# Mutations in a nanobody designed against Vibrio ribulose phosphate epimerase

The target was ribulose phosphate epimerase from Vibrio.

Target sequence: MNSRNWLQGNGVRRLSVGVTAADWRNITDSLAALDPKSEWLHLDVMDGQFCPKLTCGAWLIDALPKGFIIDAHVMTYSALAQAMQLAKNGAHIVTLQYEALENAVDALLALEPYRVSYQGNDFPLMRGISLCPETDLDVINALLPHIEMVQLLSLDPRSGEKMEQEAFAARLKELIQRVKDSDHSPMISVDGSMSLSLAEASVALGANIIVSGSALFKDEQLSTNLETWKKHLYR

Starting nanobody, numbered sequentially along the chain: QVQLVETGGGLVQPGGSLRLSCTASGFTFSISVMTWYRQAPGKQRELVAVIDADGELKNYTDSVRGRFTISRDNTKNMVYLQMNSLKPEDTAVYYCNVFSNNSWGQGTQVTVSS

Predicted structure:
């Protein structure tokens, strides 16, 4: 077992809840149904240049409820600088968007010595790489020694174009097989307009982390939607 | 336009020390992640050290850890590399850069030879 991948030992599937979809007029109440023992909080950090949206940065972590694993996804051209600030502000996982990086291995090496606190204990920062739909899976070969999580997107954040669900499932199955055939065992995260049916299929194939935002907050019914998703995904 | 001027290289015996300096301009230095790279003859340029914008967090490639120290002075727009316990395998041209910039200065030659 890779000691740097300290979250993998739980062996459980997790929802990572996209906080961008929460009601920012009262974010504490908007997230009140979440249980830090069960769900992670997912932060999408976007700069308006790599992709058209401009969202948040490391400062948002101070406004979030305490006790959660903070799962940050960095979609910015200044990715390393943002990842460093996120780690300093308490993110436990920082996932860099591969297509925004000049040299992904160098960026991951720069993050290696970072440590984070969780429940009073000190742990290595968990490092991830996220891949857009059209990116060749061969790129992971050089990255696997340096990551604790790989994320596969079903939607390209630059264009908003979605993969067909069957094509995404096939791509995910291929990624999981490549990881199994390697000497490494990163967690597998999936994101990009996740429907419940695609999330179920992803879990069945071996995905560990399901990122979901707007679907969970739909109709201001987070508690009900969360119960439905957990019933289908956690068993 | 990013401009980078590296100085402080030279010839030194194994076990010796050198201090490299880098003057940087053409970007907002105080919010930028700075790096040192090196390139030995016939090899690809490799990351040596990195330092965050406020100088609090640093990392090094394994071959130099414990021997090299990166630092910065944001009031002077300078980044430094203190190189101790130098070995022949540290012989290279050393370059500073702002992370992810693909334009390079002339570098400064470090030669470790008896």
């Amino acid at each position: 077992m890779n000691s740097r991948n300290w979250l993998q030992g739980n062996g459980v599937r997790r929802l990572s809840v996209g906080v961008t979809a929460a009601d920012w007029r009262n974010i504490t109440d908007s997230l009140a149904a979440l249980d830090p023992k069960s769900e992670w909080l997912h932060l999408d950090v976007m700069d308006g240049q790599f992709c058209p949206k401009l969202t948040c940065g490391a400062w948002l972590i101070d406004a979030l409820p305490k006790g959660f694993i903070i799962d940050a996804h960095v979609m910015t051209y200044s990715a390393l600088a943002q990842a460093m600030q996120l780690a300093k502000n308490g993110a436990h996982i920082v996932t860099l968007q591969y297509e925004a990086l000049e040299n992904a291995v160098d960026a991951l090496l720069a993050l290696e010595p970072y440590r984070v606190s969780y429940q009073g204990n000190d742990f290595p920062l968990m490092r991830g790489i996220s891949l857009c739909p059209e990116t060749d899976l061969d790129v992971i070969n050089a990255l696997l020694p340096h990551i604790e999580m790989v994320q596969l997107l079903s939607l390209d954040p630059r264009s908003g174009e979605k993969m067909e669900q069957e094509a995404f499932a096939a791509r995910l199955k291929e990624l999981i097989q490549r990881v199994k055939d390697s000497d490494h065992s990163p967690m597998i995260s999936v994101d990009g307009s996740m429907s419940l049916s695609l999330a179920e299929a992803s879990v069945a194939l071996g995905a560990n982390i399901i990122v979901s935002g707007s679907a969970l907050f739909k109709d201001e019914q987070l508690s009900t939607n969360l119960e439905t998703w957990k019933k289908h995904l956690y068993r | 336009q990013v401009q980078l001027v590296e100085t402080g290289g030279g010839l030194v015996q194994p076990g010796g020390s050198l201090r490299l300096s880098c003057t940087a301009s053409g970007f907002t230095f105080s919010i930028s992640v700075m790096t040192w790279y090196r390139q030995a003859p016939g090899k690809q340029r490799e990351l040596v050290a990195v330092i965050d914008a406020d100088g609090e967090l640093k990392n090094y490639t394994d071959s130099v850890r414990g021997r090299f120290t990166i630092s910065r002075d944001n009031t002077k727009n300078m980044v430094y590399l203190q190189m101790n316990s130098l070995k022949p395998e540290d012989t290279a041209v050393y370059y500073c850069n702002v992370f992810s910039n693909n334009s390079w200065g002339q570098g400064t030659q470090v030669t470790v030879s008896s």

All structures and effects on binding described here were inferred by computation, and none was observed in an experiment.

## L57G and F99M

The first mutant combined L57G in CDR2 with F99M in CDR3. In the starting nanobody, L57 lay against target K88 and Y114, while F99 rested on the target's helical residues L80, D106 and A107.

Predicted affinity fell, and the starting sequence remained the working design. The mutant could not be placed on the target with confidence. Glycine removes a side chain and methionine replaces a rigid ring with a flexible chain, so either mutation could have cost packing.

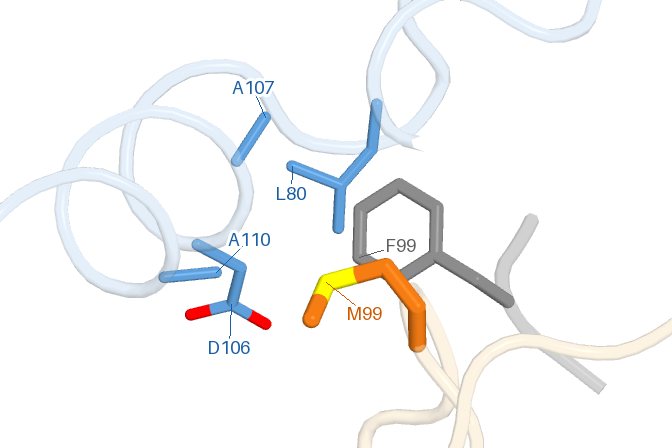
F99M, with the old side chain in gray, the new one in orange, and target L80, D106, A107 and A110 in blue. Dashes in these pictures mark polar contacts in a single prediction; only those that persist from model to model count as bonds in the text.

## L57T and K58L

L57T and K58L changed adjacent CDR2 residues. L57 had packed against target K88 and Y114, whereas K58 only grazed target P113.

The pair was predicted to weaken binding and was dropped. No reliable model of the complex emerged. The shorter, more polar threonine may have covered the target less well than leucine, but the loss of the charge at position 58 could also have mattered.

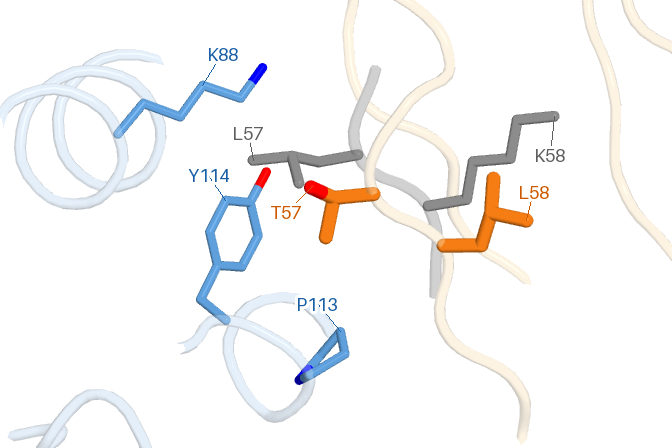
L57T and K58L, shown with target K88, P113 and Y114.

## S100N and N102R

In CDR3, S100N and N102R replaced two small polar residues, each of which had made only marginal contact with E102 in a target loop.

Predicted affinity rose, and both mutations entered the working design. Binder N100 formed hydrogen bonds to the backbone of target Y77, A100 and E102 and packed against target L101 and E102. Binder R102 lay along target E102 and formed a salt bridge with it. The asparagine amide, which both donates and accepts hydrogen bonds, probably suited the exposed backbone, while arginine complemented the acidic side chain. This mutant did not separate their contributions.

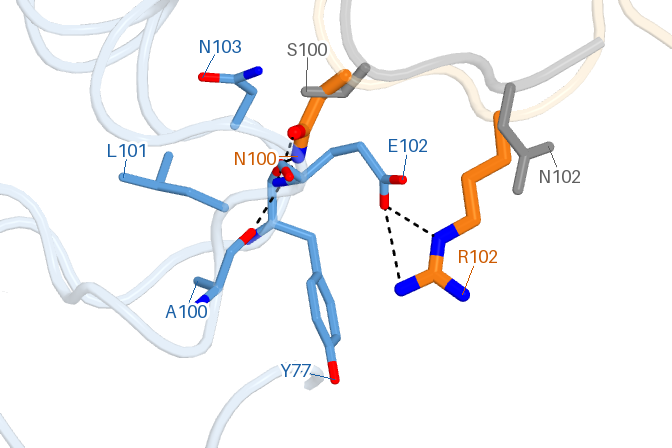
S100N and N102R, shown with target Y77, A100, L101, E102 and N103.

## V33Q

V33Q put a longer, polar side chain into CDR1, where valine had sat against L80 and M84 of a target helix.

Predicted affinity fell sharply, so valine was retained. The mutant had no dependable bound arrangement to inspect. A likely explanation is that glutamine was too large for this nonpolar spot, where its amide would also have had few hydrogen-bonding partners.

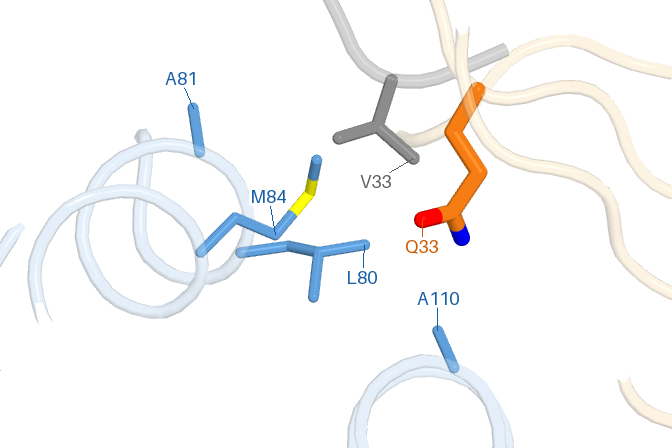
V33Q, shown with target L80, A81, M84 and A110.

## K58R and R102F

This mutant paired K58R in CDR2 with R102F in CDR3. K58 had brushed target P113, and binder R102 had both packed against target E102 and paired with its charge.

The mutations were predicted to weaken binding, and neither was kept. Although the new contacts could not be assigned with confidence, phenylalanine cannot form a salt bridge, which made R102F the more plausible cause. An effect of the conservative K58R could not be excluded.

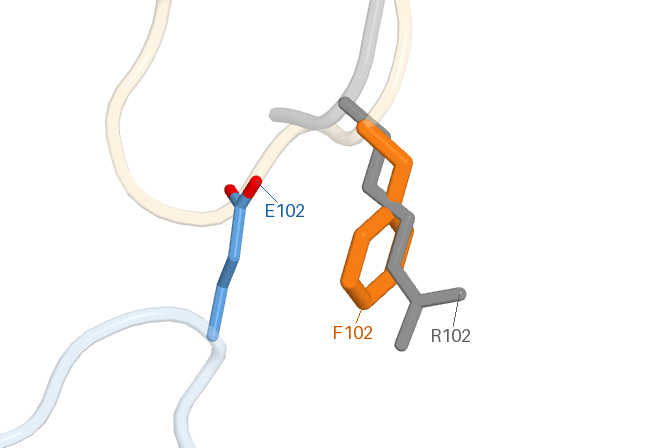
Binder mutation R102F, shown with target E102.

## D52E and F99Y

D52E lengthened an acidic CDR2 side chain, and F99Y added a hydroxyl to the CDR3 ring. D52 had formed a salt bridge with target K88, hydrogen-bonded to target Y114 and touched target M84. F99 had covered target L80, D106 and A107.

A large fall in predicted affinity followed, leaving the working design unchanged. The binding geometry was too uncertain to interpret. Glutamate may have carried the carboxylate past its partners, or the hydroxyl may have disturbed the seating of the ring. Chemically similar residues need not be interchangeable at closely fitted positions.

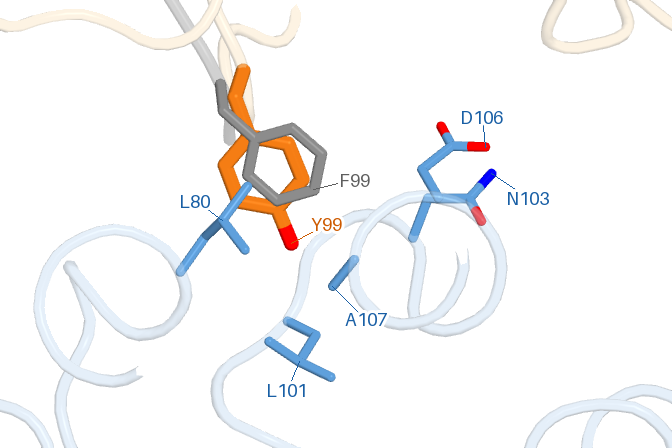
F99Y, shown with target L80, L101, N103, D106 and A107.

## I31R and V33L

Both I31R and V33L lay in CDR1. I31 had scarcely reached target A81, while V33 had packed against target L80 and M84.

This combination was predicted to weaken binding greatly and was discarded. It yielded no trustworthy model of the interface. Because leucine is nonpolar, this result and that of V33Q together suggested limited room at position 33, although the new arginine at position 31 may have been partly or wholly responsible.

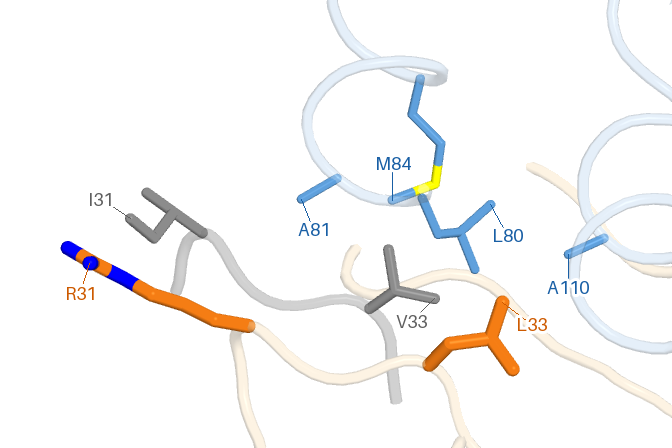
V33L and I31R, shown with target L80, A81, M84 and A110.

## L57K

L57K introduced a positive charge into CDR2. In the working design, the leucine had rested on Y114 in a target loop.

Predicted affinity rose markedly, and K57 was carried forward. The lysine also rested on target Y114 and gained no salt bridge or hydrogen bond, so the contacts did not explain the size of the change. Possibly its hydrocarbon stem preserved the packing while its charged tip was better suited than leucine to the surrounding solvent.

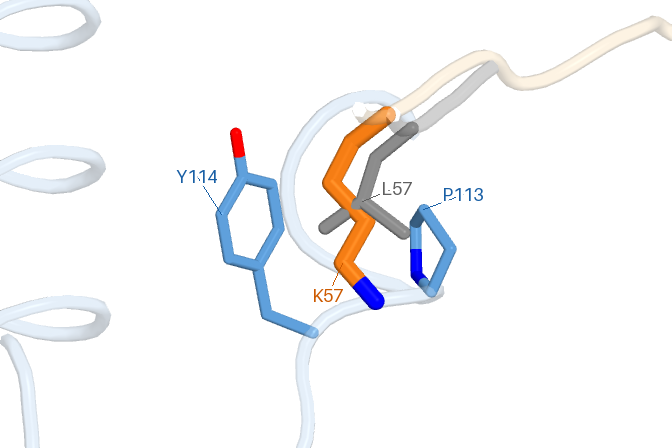
L57K, shown with target P113 and Y114.

## N59V

N59V exchanged a CDR2 amide for a branched, nonpolar side chain. The asparagine had hydrogen-bonded to target E112 and to the backbone of target L109, and had leaned on target P113.

Predicted affinity was essentially unchanged, and the working design kept N59. Valine lost the hydrogen bonds but packed against target A110 as well as P113. The added nonpolar contact may have roughly compensated for the polar ones.

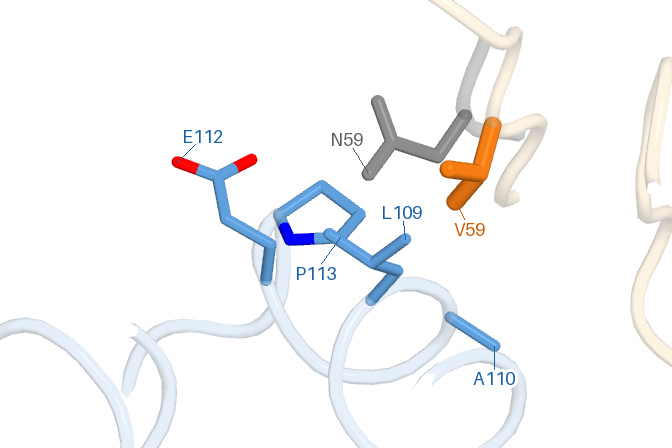
N59V, shown with target L109, A110, E112 and P113.

## K57I and F99Y

Here K57I in CDR2 accompanied F99Y in CDR3. K57 had contacted target Y114, and F99 had lain across target L80, D106 and A107.

Together they lowered predicted affinity and were not adopted. I57 packed against target P113 and Y114. Y99 stayed on target L80 and A107 and gained a hydrogen bond to the backbone of target N103, but no longer packed against target D106. The cost could have come from that lost packing or from returning to a wholly nonpolar residue at position 57, in line with the preference for lysine over leucine.

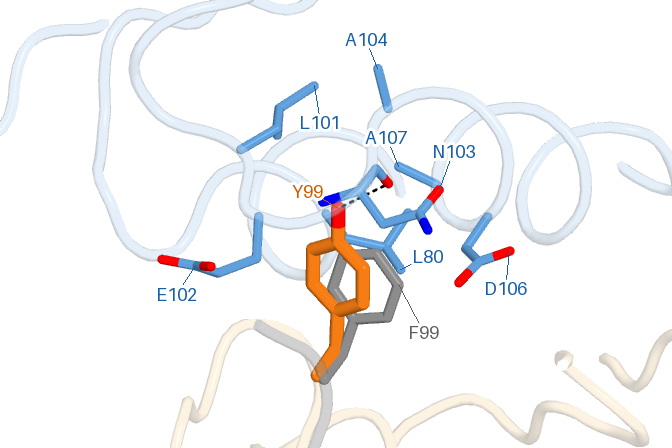
F99Y, shown with target L80, L101, E102, N103, A104, D106 and A107.

## S32G and A53P

S32G in CDR1 and A53P in CDR2 altered residues that had made no consistent contact with the target.

The mutant was predicted to strengthen binding and became the working design. G32 still lacked a stable contact and P53 only skimmed target M84, so direct interactions offered little explanation. Glycine permits unusual backbone angles and proline restricts them, and either might have helped to position neighboring binder residues such as V33 and D52.

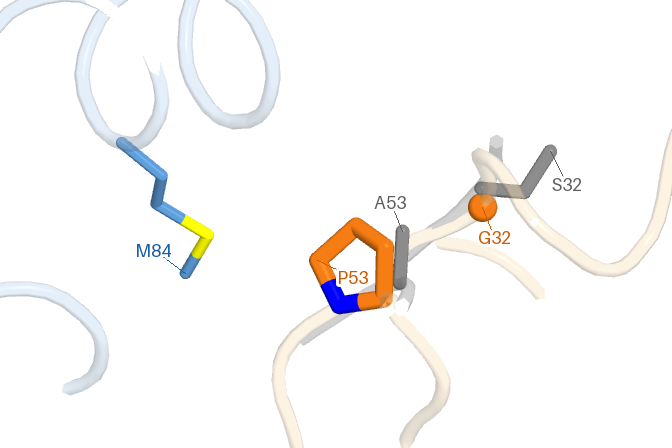
A53P and S32G, shown with target M84.

## P53K and N100S

P53K placed a lysine in CDR2, and N100S restored the original CDR3 serine. P53 had lightly touched target M84. Binder N100 had hydrogen-bonded to the backbone of target Y77, A100 and E102, and packed against the last of these.

Predicted affinity fell, so P53 and N100 stayed. K53 gained a hydrogen bond to target Q85, but S100 retained only a glancing contact with target E102, and binder V33 lost its packing against target A81. Serine was probably too short to reach the backbone groups that asparagine had engaged, though removing the proline may also have contributed.

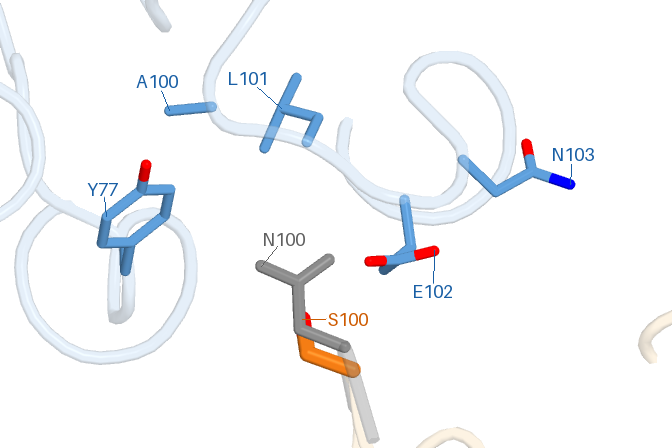
N100S, shown with target Y77, A100, L101, E102 and N103.

## F99I

F99I substituted a smaller, branched side chain for the CDR3 ring that had spanned target L80, D106 and A107.

This single mutation was predicted to weaken binding substantially and was rejected. Isoleucine still reached target L80 and D106 but no longer packed against A107, and binder V33 lost its packing on target A81. Hydrophobicity alone was apparently insufficient, and the size and flat shape of phenylalanine probably mattered for bridging these helical segments.

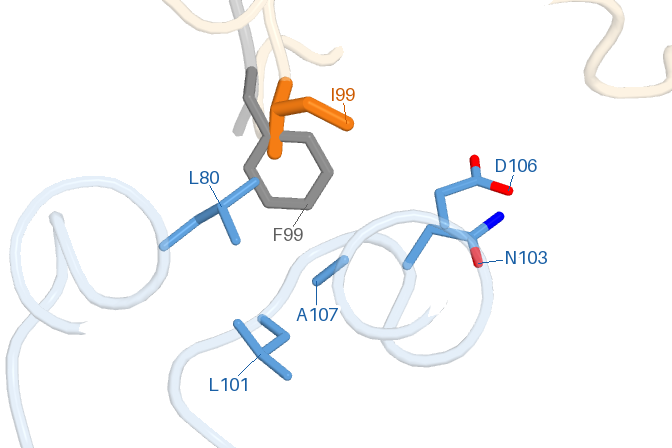
F99I, shown with target L80, L101, N103, D106 and A107.

## N59S

N59S shortened the CDR2 residue that had hydrogen-bonded to target E112 and the target L109 backbone while packing against target P113.

With serine, predicted affinity fell, and N59 was retained. S59 kept only the contact with target P113. Like valine it gave up the hydrogen bonds, but it added no packing against target A110, which may explain why the two mutations fared differently.

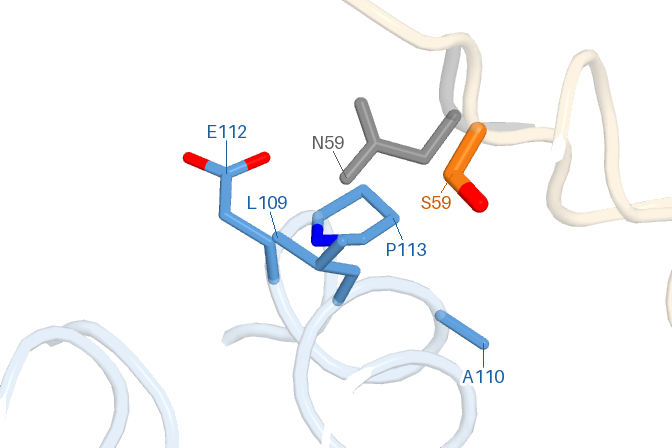
N59S, shown with target L109, A110, E112 and P113.

## S32G, A53P, L57K, S100N and N102R combined

The best design overall carried S32G, A53P, L57K, S100N and N102R. Its predicted affinity was far higher than that of the starting nanobody, and its interface was modelled with confidence.

Final sequence: QVQLVETGGGLVQPGGSLRLSCTASGFTFSIGVMTWYRQAPGKQRELVAVIDPDGEKKNYTDSVRGRFTISRDNTKNMVYLQMNSLKPEDTAVYYCNVFNNRSWGQGTQVTVSS

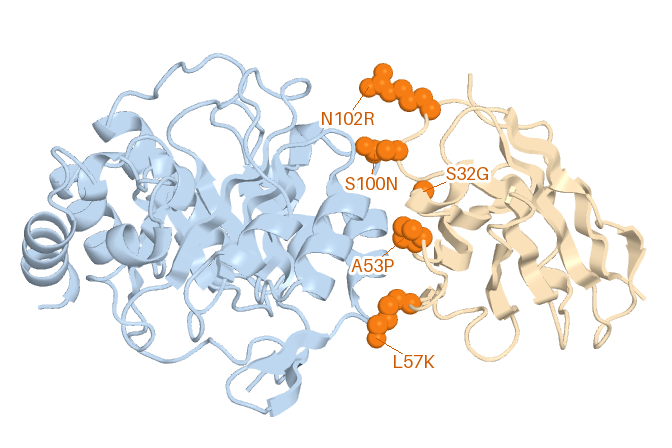
The whole final complex, with the target in pale blue, the binder in pale orange and the side chains that differ from the start as orange spheres.

## What the predictions favored

The predictions favored a closely fitted nonpolar center, with binder F99 on target L80, D106 and A107 and the compact binder V33 on target L80, A81 and M84. Binder Y37 and L47 also contacted target D106, and binder V50 met target A110, but these positions were never varied.

Around that center, the favored side chains were polar or charged. In CDR3, these were an asparagine at position 100 to hydrogen-bond to the target backbone and an arginine at 102 to pair with target E102. In CDR2, the acidic D52 and the untested D54 paired with target K88, and lysine at 57, lying on target P113 and Y114, gave the clearest predicted gain from a single mutation. Binder position 59 accepted either the hydrogen bonds of asparagine or the packing of valine. Binder G32 and P53 were favored as a pair, perhaps through loop shape.

The predictions argued most directly against glutamine at binder position 33, isoleucine at 99 and serine at 59. Evidence from paired mutations, which was less decisive, also counted against leucine at 33, methionine or tyrosine at 99, a longer acid at 52, glycine, threonine or isoleucine at 57, and the removal of N100 or R102.